Mutating a nanobody against a NusB-family domain

A phenylalanine on one of the target's helices offers a binder its aromatic ring, amid a surface of small polar, aliphatic and charged side chains. The target is a NusB/RsmB/TIM44 domain-containing protein from an Alphaproteobacteria bacterium, possibly one domain of it. All structures and binding outcomes here come from calculation, and none has been measured.

Target: MIDNIRHKSIRKKTASRIAAIQILYLHQFNDQPLFESISTYELHYKKFLLEKLDIKELDTNLLSDLLENFNKNTDAYDTIIEKNLSKDWKIGRLGKNELNILRLSIFELKFFKKFDKKTIINEYVSLFNNFCGEPDFANGFLNNVLKSE

Starting nanobody: QVQLQESGGGLVQAGESLRLSCAASGGTSSIRIMGWFRQAPGKEREFVASIGVRTGETYAMDFVKGRFTISRDNSKNTLYLQMNSLKPEDTAVYYCAASKFYSFGFFEEKYDYWGQGTQVTVSS

A model of the two together, with the target as the first chain:
């Protein structure tokens, strides 16, 4: 889990990315509409994330952007993911968290384009490591995505 | 500032239909979610249905599922609630609400803007 060594503004954005991953997992794993998963997360889980990161609130605009746009371009995200996976990986073998983290990274790098690309790569490598334990894979994948423009 | 104005309420008999409208104006580009709440006399206000402004994704509570349909006309910034097979227990003041956040929570504190409400009365 990302600790609270960094500036509060950075921690709020990291928190929004973590929340998006966790909400999407709830949505996809449980037989629950996204609407209910957001409500469940707000009621039961968000406070623990905020305490861990020593913040009073996450970046609600960023969280909204991530969630609102997640399903908008899923085919495009998955096409880019398939193109940039190493030959040892198949998109069908990715778990829900792996796939969602890669999808969100593609959204931020190729579609949203609000933050510096190096910052986004560092964030998603760290997130992929924390949720999935494969930082070298994430780093290689995201650098391939940058080169494929 | 965003302003919401409901219309289309009235008195109807059980089994009939009614269509509510909510016109949104004033800085509406910030709105991500629109929804309907209702409040019966002596009860707490309760969530009915919501729609994502840019996604068109909808959610409705089980007690109205299959009877009420939420929709939106993006060109007119107008939210609709089509209410079919109305029952006396649907009698309430219906409120239009909007949120700046893509959070479909049924918690009313997630909604930043509210209309004045429109009365729907369903007689048996």
């Amino acid at each position: 889990m990302i600790d609270n060594i960094r500036h509060k503004s950075i921690r709020k954005k990291t928190a929004s990315r973590i929340a998006a991953i966790q909400i999407l997992y709830l949505h996809q794993f449980n037989d629950q509409p996204l609407f209910e998963s957001i409500s469940t997360y707000e009621l039961h889980y968000k406070k623990f994330l905020l305490e861990k990161l020593d913040i009073k609130e996450l970046d609600t605009n960023l969280l909204s952007d991530l969630l609102e746009n997640f399903n908008k371009n899923t085919d495009a995200y998955d096409t880019i993911i398939e193109k940039n996976l190493s030959k040892d990986w198949k998109i069908g073998r990715l778990g829900k968290n792996e796939l969602n983290i890669l999808r969100l990274s593609i959204f931020e790098l190729k579609f949203f384009k609000k933050f510096d690309k190096k910052t986004i790569i560092n964030e998603y490598v760290s997130l992929f490591n924390n949720f999935c334990g494969e930082p070298d894979f994430a780093n290689g994948f995201l650098n391939n995505v940058l080169k494929s423009e | 500032q965003v302003q919401l104005q409901e219309s289309g309420g009235g008195l109807v008999q059980a089994g009939e239909s009614l269509r509510l409208s909510c016109a949104a104006s004033g800085g509406t580009s910030s709105i991500r979610i629109m929804g309907w709440f209702r409040q019966a006399p002596g009860k707490e206000r309760e969530f009915v249905a919501s729609i994502g402004v840019r996604t068109g994704e909808t959610y409705a509570m089980d007690f109205v599922k299959g009877r009420f349909t939420i929709s939106r006309d993006n060109s007119k910034n107008t939210l609709y609630l089509q209410m079919n097979s109305l029952k006396p227990e649907d009698t309430a003041v219906y409120y239009c609400a909007a949120s700046k956040f893509y959070s479909f929570g049924f918690f009313e504190e997630k909604y930043d803007y509210w209309g004045q409400g429109t009365q729907v009365t369903v007689s048996s």

Numbering runs sequentially along each chain, not by an antibody scheme. Mutations are always in the binder, and each design is built on and compared with the best design so far.

1. Q: What does F107L do in CDR3?

A: Predicted affinity rises sharply, and this becomes the best design so far. Phe107 lies against target Ser39, whereas Leu107 meets target Glu42 and Leu43. A branched aliphatic side chain probably fits this stretch of helix better than a flat ring.

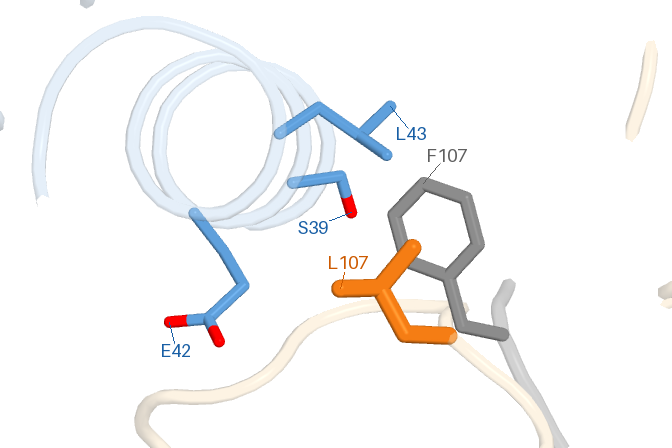
F107L beside target Ser39, Glu42 and Leu43, with the old side chain gray, the new one orange and target residues blue. Only one of the repeated predictions is pictured each time, with dashes for its possible hydrogen bonds; the text follows the consensus of the predictions, so the two can differ.

2. Q: How does G105A, also in CDR3, fare?

A: It is strongly disfavored by the calculation and is dropped. Gly105 only grazes target Phe35, Ile38 and Ser39. Alanine presses on Phe35, and although binder Tyr102 gains that ring, binder Phe47 and Ser50 lose it. Even a methyl group seems enough to disturb the fit.

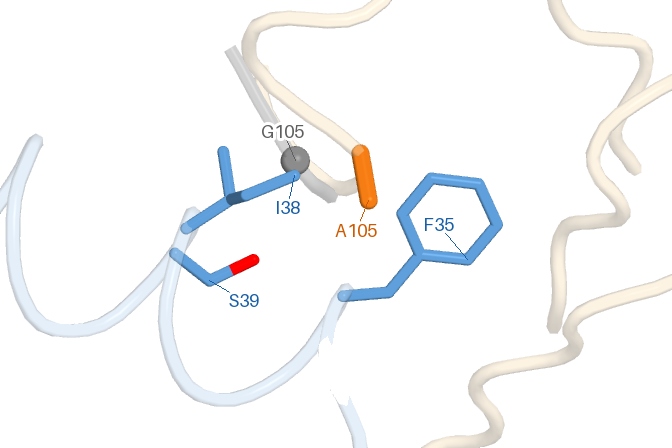
G105A with target Phe35, Ile38 and Ser39.

3. Q: What follows from S29F+F106K+L107I?

A: A large predicted loss rules it out. The variant has no reliable modelled placement. Binder Ser29 has no stable contact to lose, while Leu107 touches target Glu42 and Leu43, and Phe106 covers target Phe35 and Ser39. Putting a charge in place of that ring may be costly, but no mutation is isolated.

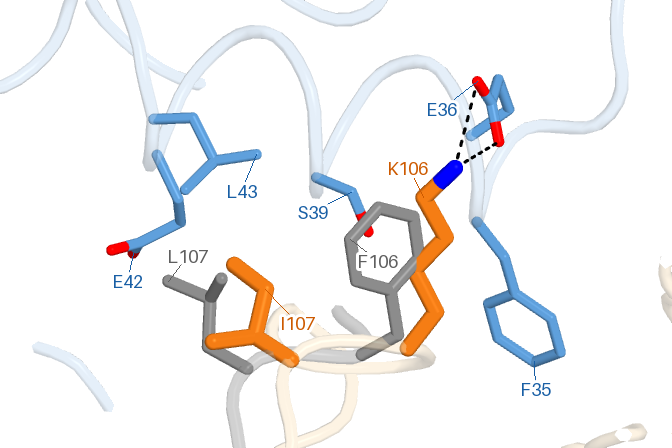
F106K and L107I with target Phe35, Glu36, Ser39, Glu42 and Leu43.

4. Q: What is the effect of S50D in CDR2?

A: It is expected to hurt badly, so serine stays. Binder Ser50 rests against target Phe35, and with aspartate the complex cannot be modelled with confidence. Burying a carboxylate beside a nonpolar ring is a likely cause.

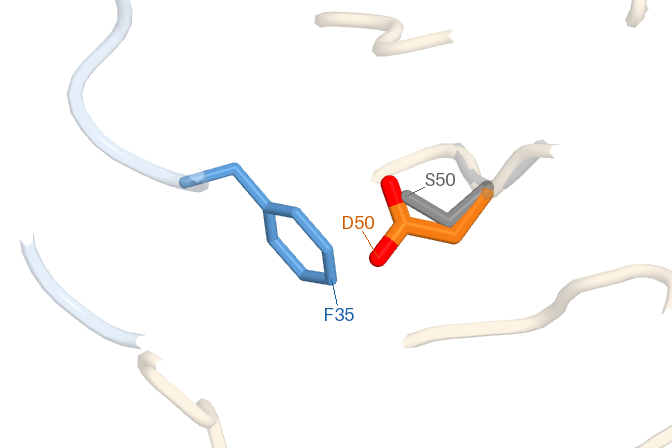
S50D near target Phe35, with the variant laid onto the earlier design's pose.

5. Q: How does Y59F+F104H+L107I compare?

A: It gives a large predicted gain, and all three mutations are carried forward. Binder Phe59 keeps tyrosine's contacts with target Pro33, Phe35 and Glu36, so the hydroxyl looks dispensable. His104 retains target Thr60 but gives up Glu42, and Ile107 adds target Ser39 to Glu42 and Leu43. Elsewhere, binder Ser103 gains a hydrogen bond to target Ser64, and binder Lys110 a salt bridge to target Glu42. The credit belongs to the set.

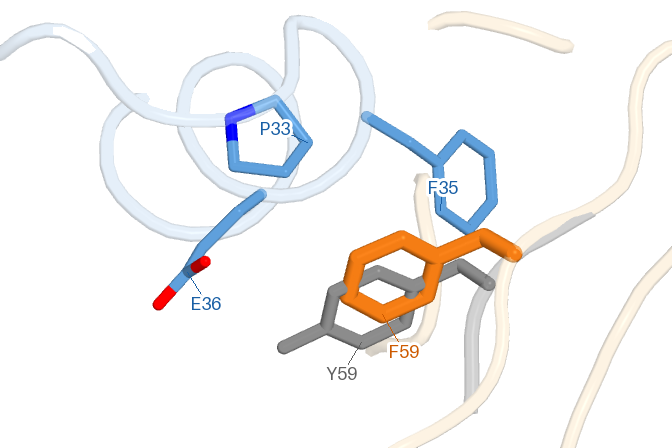
Y59F with target Pro33, Phe35 and Glu36.

6. Q: What happens with F59D+Y102F+Y111L?

A: Predicted affinity falls steeply, and the set is discarded. Binder Asp59 keeps target Phe35 but loses Pro33 and Glu36, whose charge may repel it. Phe102 preserves tyrosine's contacts, and Leu111 loses only a glancing touch on target Phe35. Position 59 is the natural suspect, though this design cannot prove it.

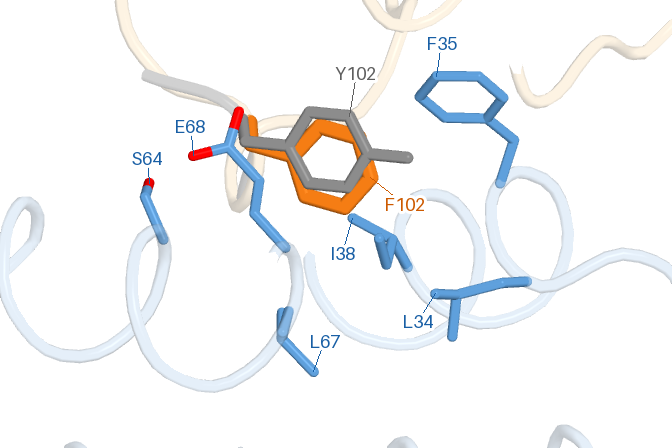
Y102F with target Leu34, Phe35, Ile38, Ser64, Leu67 and Glu68.

7. Q: What about F59L in CDR2?

A: This is predicted to be highly deleterious, so phenylalanine remains. Like aspartate, binder Leu59 touches target Phe35 but misses Pro33 and Glu36. Hydrophobicity alone appears insufficient, and spanning this patch probably takes an aromatic ring.

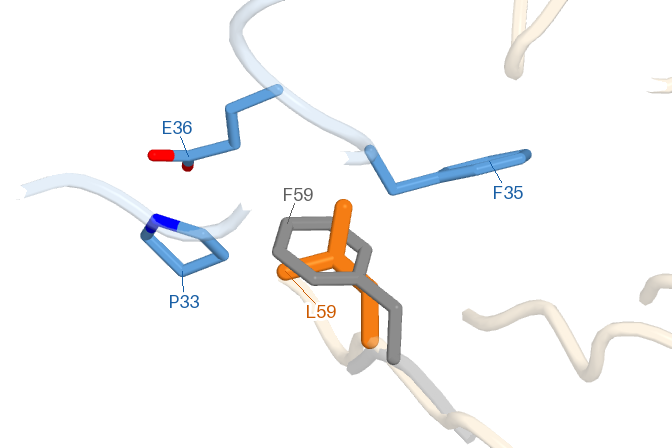
F59L with target Pro33, Phe35 and Glu36.

8. Q: Where does T55Y, in CDR2, leave the design?

A: It is predicted to be about neutral and is not adopted. Binder Thr55 touches target Glu68. Tyrosine also reaches target Lys72 and Asn69, hydrogen-bonding to the latter, while binder Ser50 loses target Phe35. Added contacts at the rim may do little more than repay the cost of displacing water.

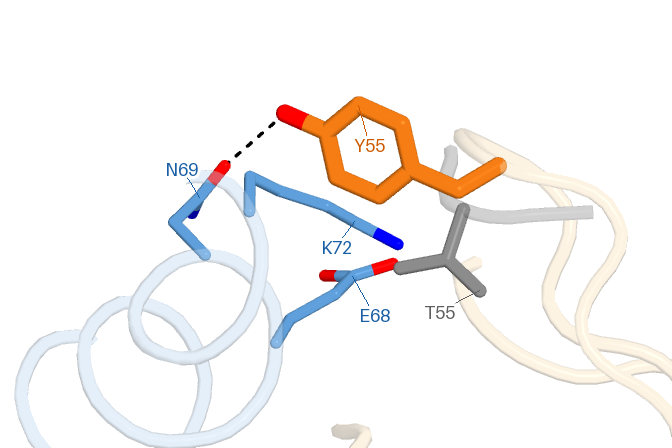
T55Y with target Glu68, Asn69 and Lys72.

9. Q: How is S103Y, in CDR3, judged?

A: The calculation disfavors it heavily, and it is set aside. Binder Ser103 touches target Leu63 and hydrogen-bonds to target Ser64, including through the backbone. Tyrosine spreads over target Ile38, Glu42, Thr60 and Leu63 but forfeits those bonds, and binder Ile33 and Tyr102 lose target Phe35. The bulky ring probably unseats the loop.

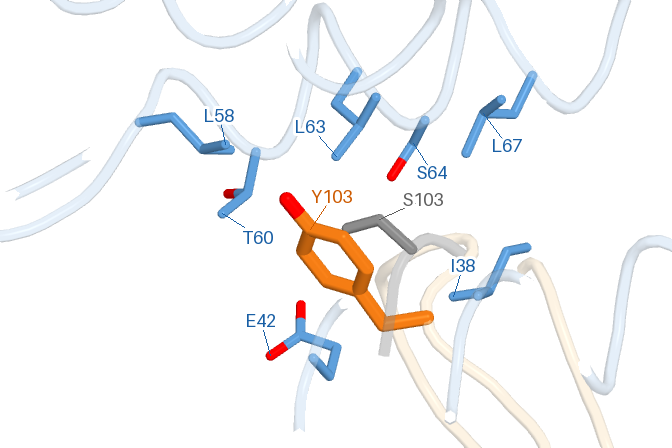
S103Y with target Ile38, Glu42, Thr60, Leu63 and Ser64.

10. Q: What comes of R32P+I33L+F101H?

A: The result is a large predicted loss, and none is kept. No trustworthy pose emerges. In the best design so far, binder Arg32 forms salt bridges with target Asp65 and Glu68, Ile33 touches target Phe35, and Phe101 lies on target Thr60 and Asn61. Proline removes the charge and constrains CDR1, a plausible but unisolated cause.

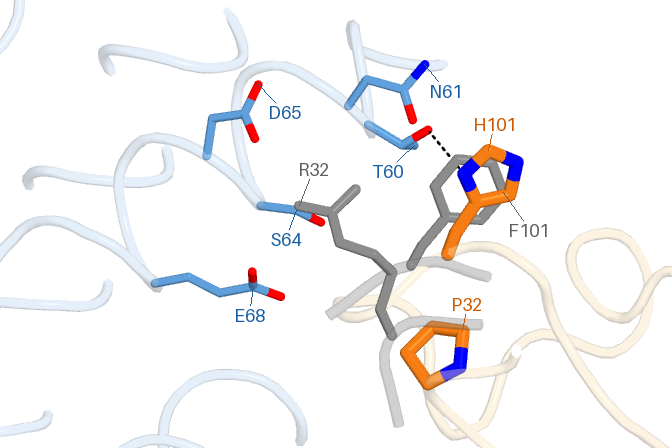
F101H and R32P with target Thr60, Asn61, Asp65 and Glu68.

11. Q: What does S103Y+G105L+I107R do to CDR3?

A: It is expected to hurt greatly and goes no further. Binder Tyr103 again loses the bonds to target Ser64, and Leu105 pushes against target Phe35 and Ile38 where glycine leaves room. Arg107 makes a salt bridge to target Glu42 but abandons Ser39 and Leu43. Since S103Y alone is strongly disfavored, the other two cannot be judged separately.

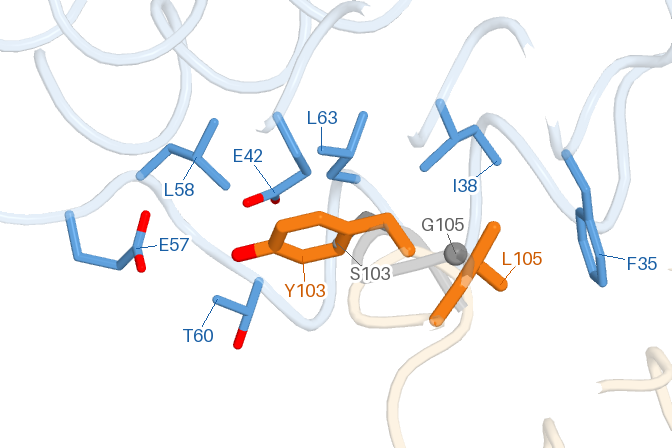
S103Y and G105L with target Phe35, Ile38, Glu42 and Leu63.

12. Q: And S103G?

A: Predicted affinity falls a long way, so serine is retained. Binder Gly103 merely brushes target Phe35 and Ile38, losing Leu63 and the bonds to Ser64. With both larger and smaller residues disfavored, serine's compact shape and hydroxyl seem well matched to this spot.

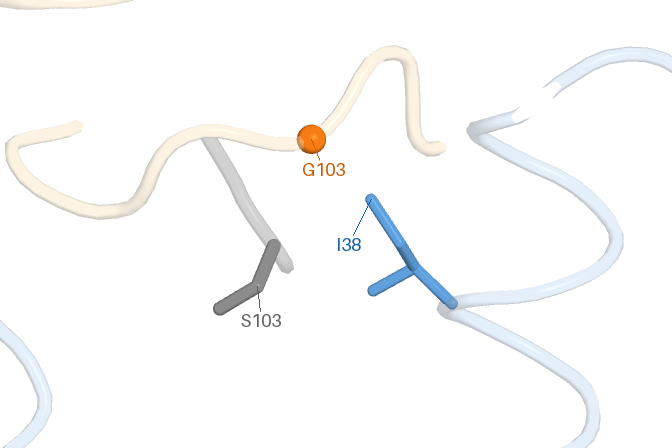
S103G near target Ile38, with the old binder laid onto the new pose.

13. Q: How does I33M fare in CDR1?

A: It is predicted to be severely deleterious and is left behind. Both side chains touch target Phe35. Binder His104 loses target Thr60 and binder Arg32 gains target Ser64, but these shifts hardly explain so large an effect.

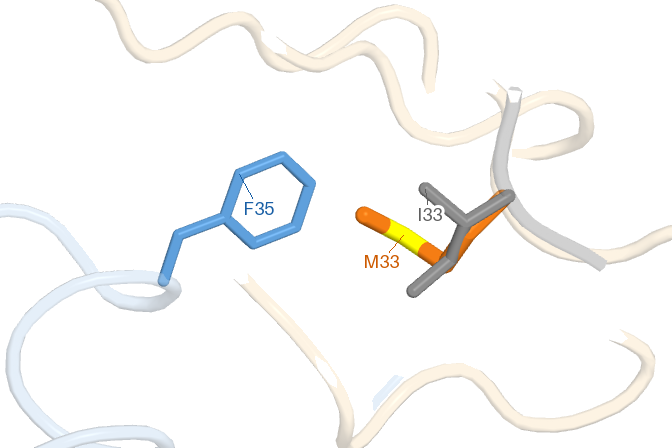
I33M with target Phe35.

14. Q: What results from R32V+F101Y+F106L?

A: A heavy predicted loss excludes it. The model finds no dependable arrangement. Valine cannot make binder Arg32's salt bridges, Tyr101 adds a hydroxyl to the ring that lies on target Thr60 and Asn61, and Leu106 removes a ring from target Phe35 and Ser39. Any of these could contribute.

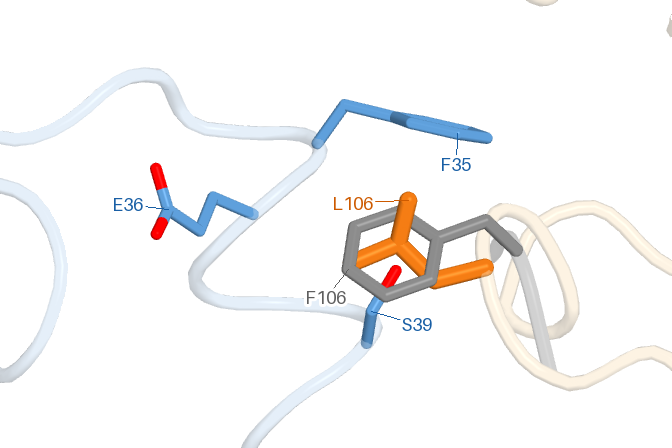
F106L near target Phe35, Glu36 and Ser39, with the variant laid onto the earlier design's pose.

15. Q: What is predicted for Y102R+S103K+F106L?

A: The calculation strongly disfavors it, and it is not kept. Its placement is uncertain. Binder Tyr102 ordinarily contacts target Phe35, Ile38, Ser64, Leu67 and Glu68, with Ser103 beside target Leu63. Two long, charged side chains probably suit this largely nonpolar patch poorly, though the loss of binder Phe106 may also matter.

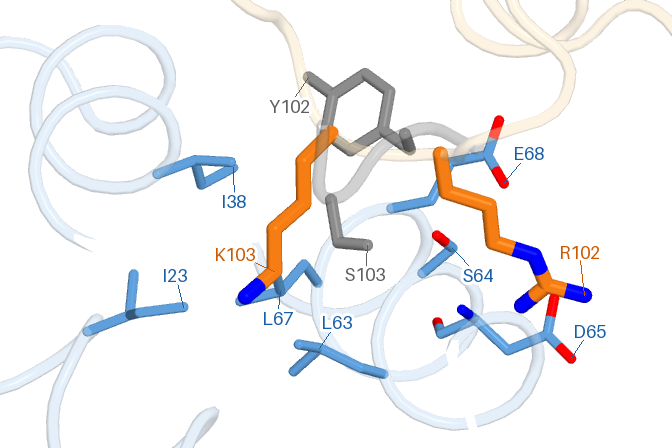
S103K and Y102R near target Ile38, Leu63, Ser64, Leu67 and Glu68, with the variant laid onto the earlier design's pose.

16. Q: What does R54L do in CDR2?

A: It is expected to hurt a great deal, so arginine stays. Binder Arg54 forms a salt bridge with target Asp65 and leans on target Glu68, while the leucine variant yields no convincing complex. This acidic patch apparently needs a positive partner.

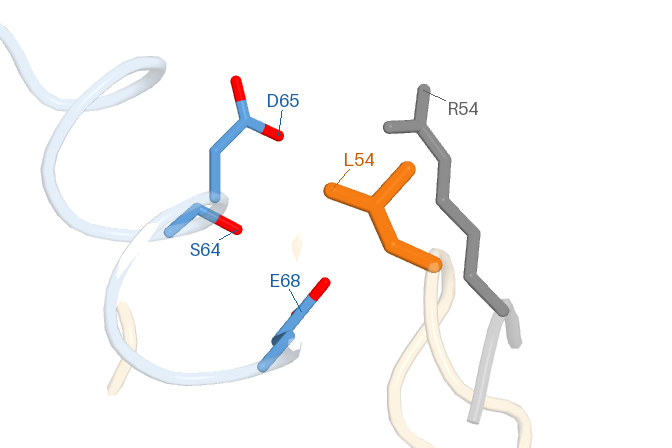
R54L with target Ser64, Asp65 and Glu68.

17. Q: How does S50M+F101M+S103Y turn out?

A: Predicted affinity falls markedly, and the set is rejected. Binder Met50 still touches target Phe35, and Met101 keeps target Thr60 but loses Asn61. Tyr103 now retains the backbone bond to target Ser64 and hydrogen-bonds to target Glu42, yet binder Ile107 loses target Ser39 and Leu43, and binder Phe106 its backbone bond to Ser39. The new contacts seem to come at the expense of the rest of CDR3.

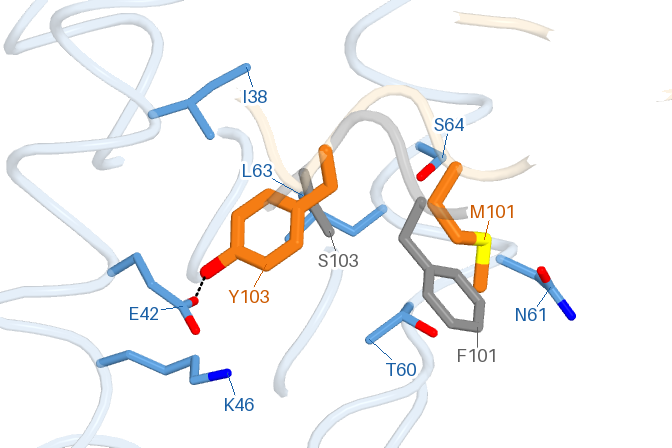
S103Y and F101M with target Ile38, Glu42, Thr60, Asn61, Leu63 and Ser64.

The best design overall is design 5, which differs from the start by Y59F+F104H+F107I. It is predicted to bind far better than the start, with a confidently modelled interface.

Final nanobody: QVQLQESGGGLVQAGESLRLSCAASGGTSSIRIMGWFRQAPGKEREFVASIGVRTGETFAMDFVKGRFTISRDNSKNTLYLQMNSLKPEDTAVYYCAASKFYSHGFIEEKYDYWGQGTQVTVSS

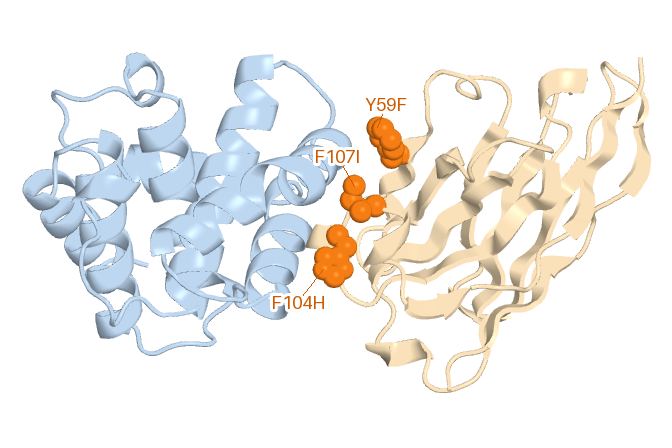
The final complex, target pale blue and binder pale orange, with side chains that differ from the start as orange spheres.

The predictions favor a close, uncharged surround for target Phe35: binder Ile33, a small residue at 50, aromatic rings at 59, 102 and 106, and glycine at 105. They favor serine at binder 103 to hydrogen-bond with target Ser64, and a branched aliphatic residue at 107 against target Glu42 and Leu43. Binder Phe101 and His104 cover target Thr60, though neither is tested alone. Positive side chains suit the target's acids, with binder Arg32 and Arg54 facing Asp65 and Glu68, and binder Lys110 facing Glu42.

The predictions argue against charge beside target Phe35, extra bulk at binder 103 or 105, methionine at 33, and removing the ring at 59 or the arginine at 54. More contacts alone, as with tyrosine at 55 or 103, bring no predicted gain.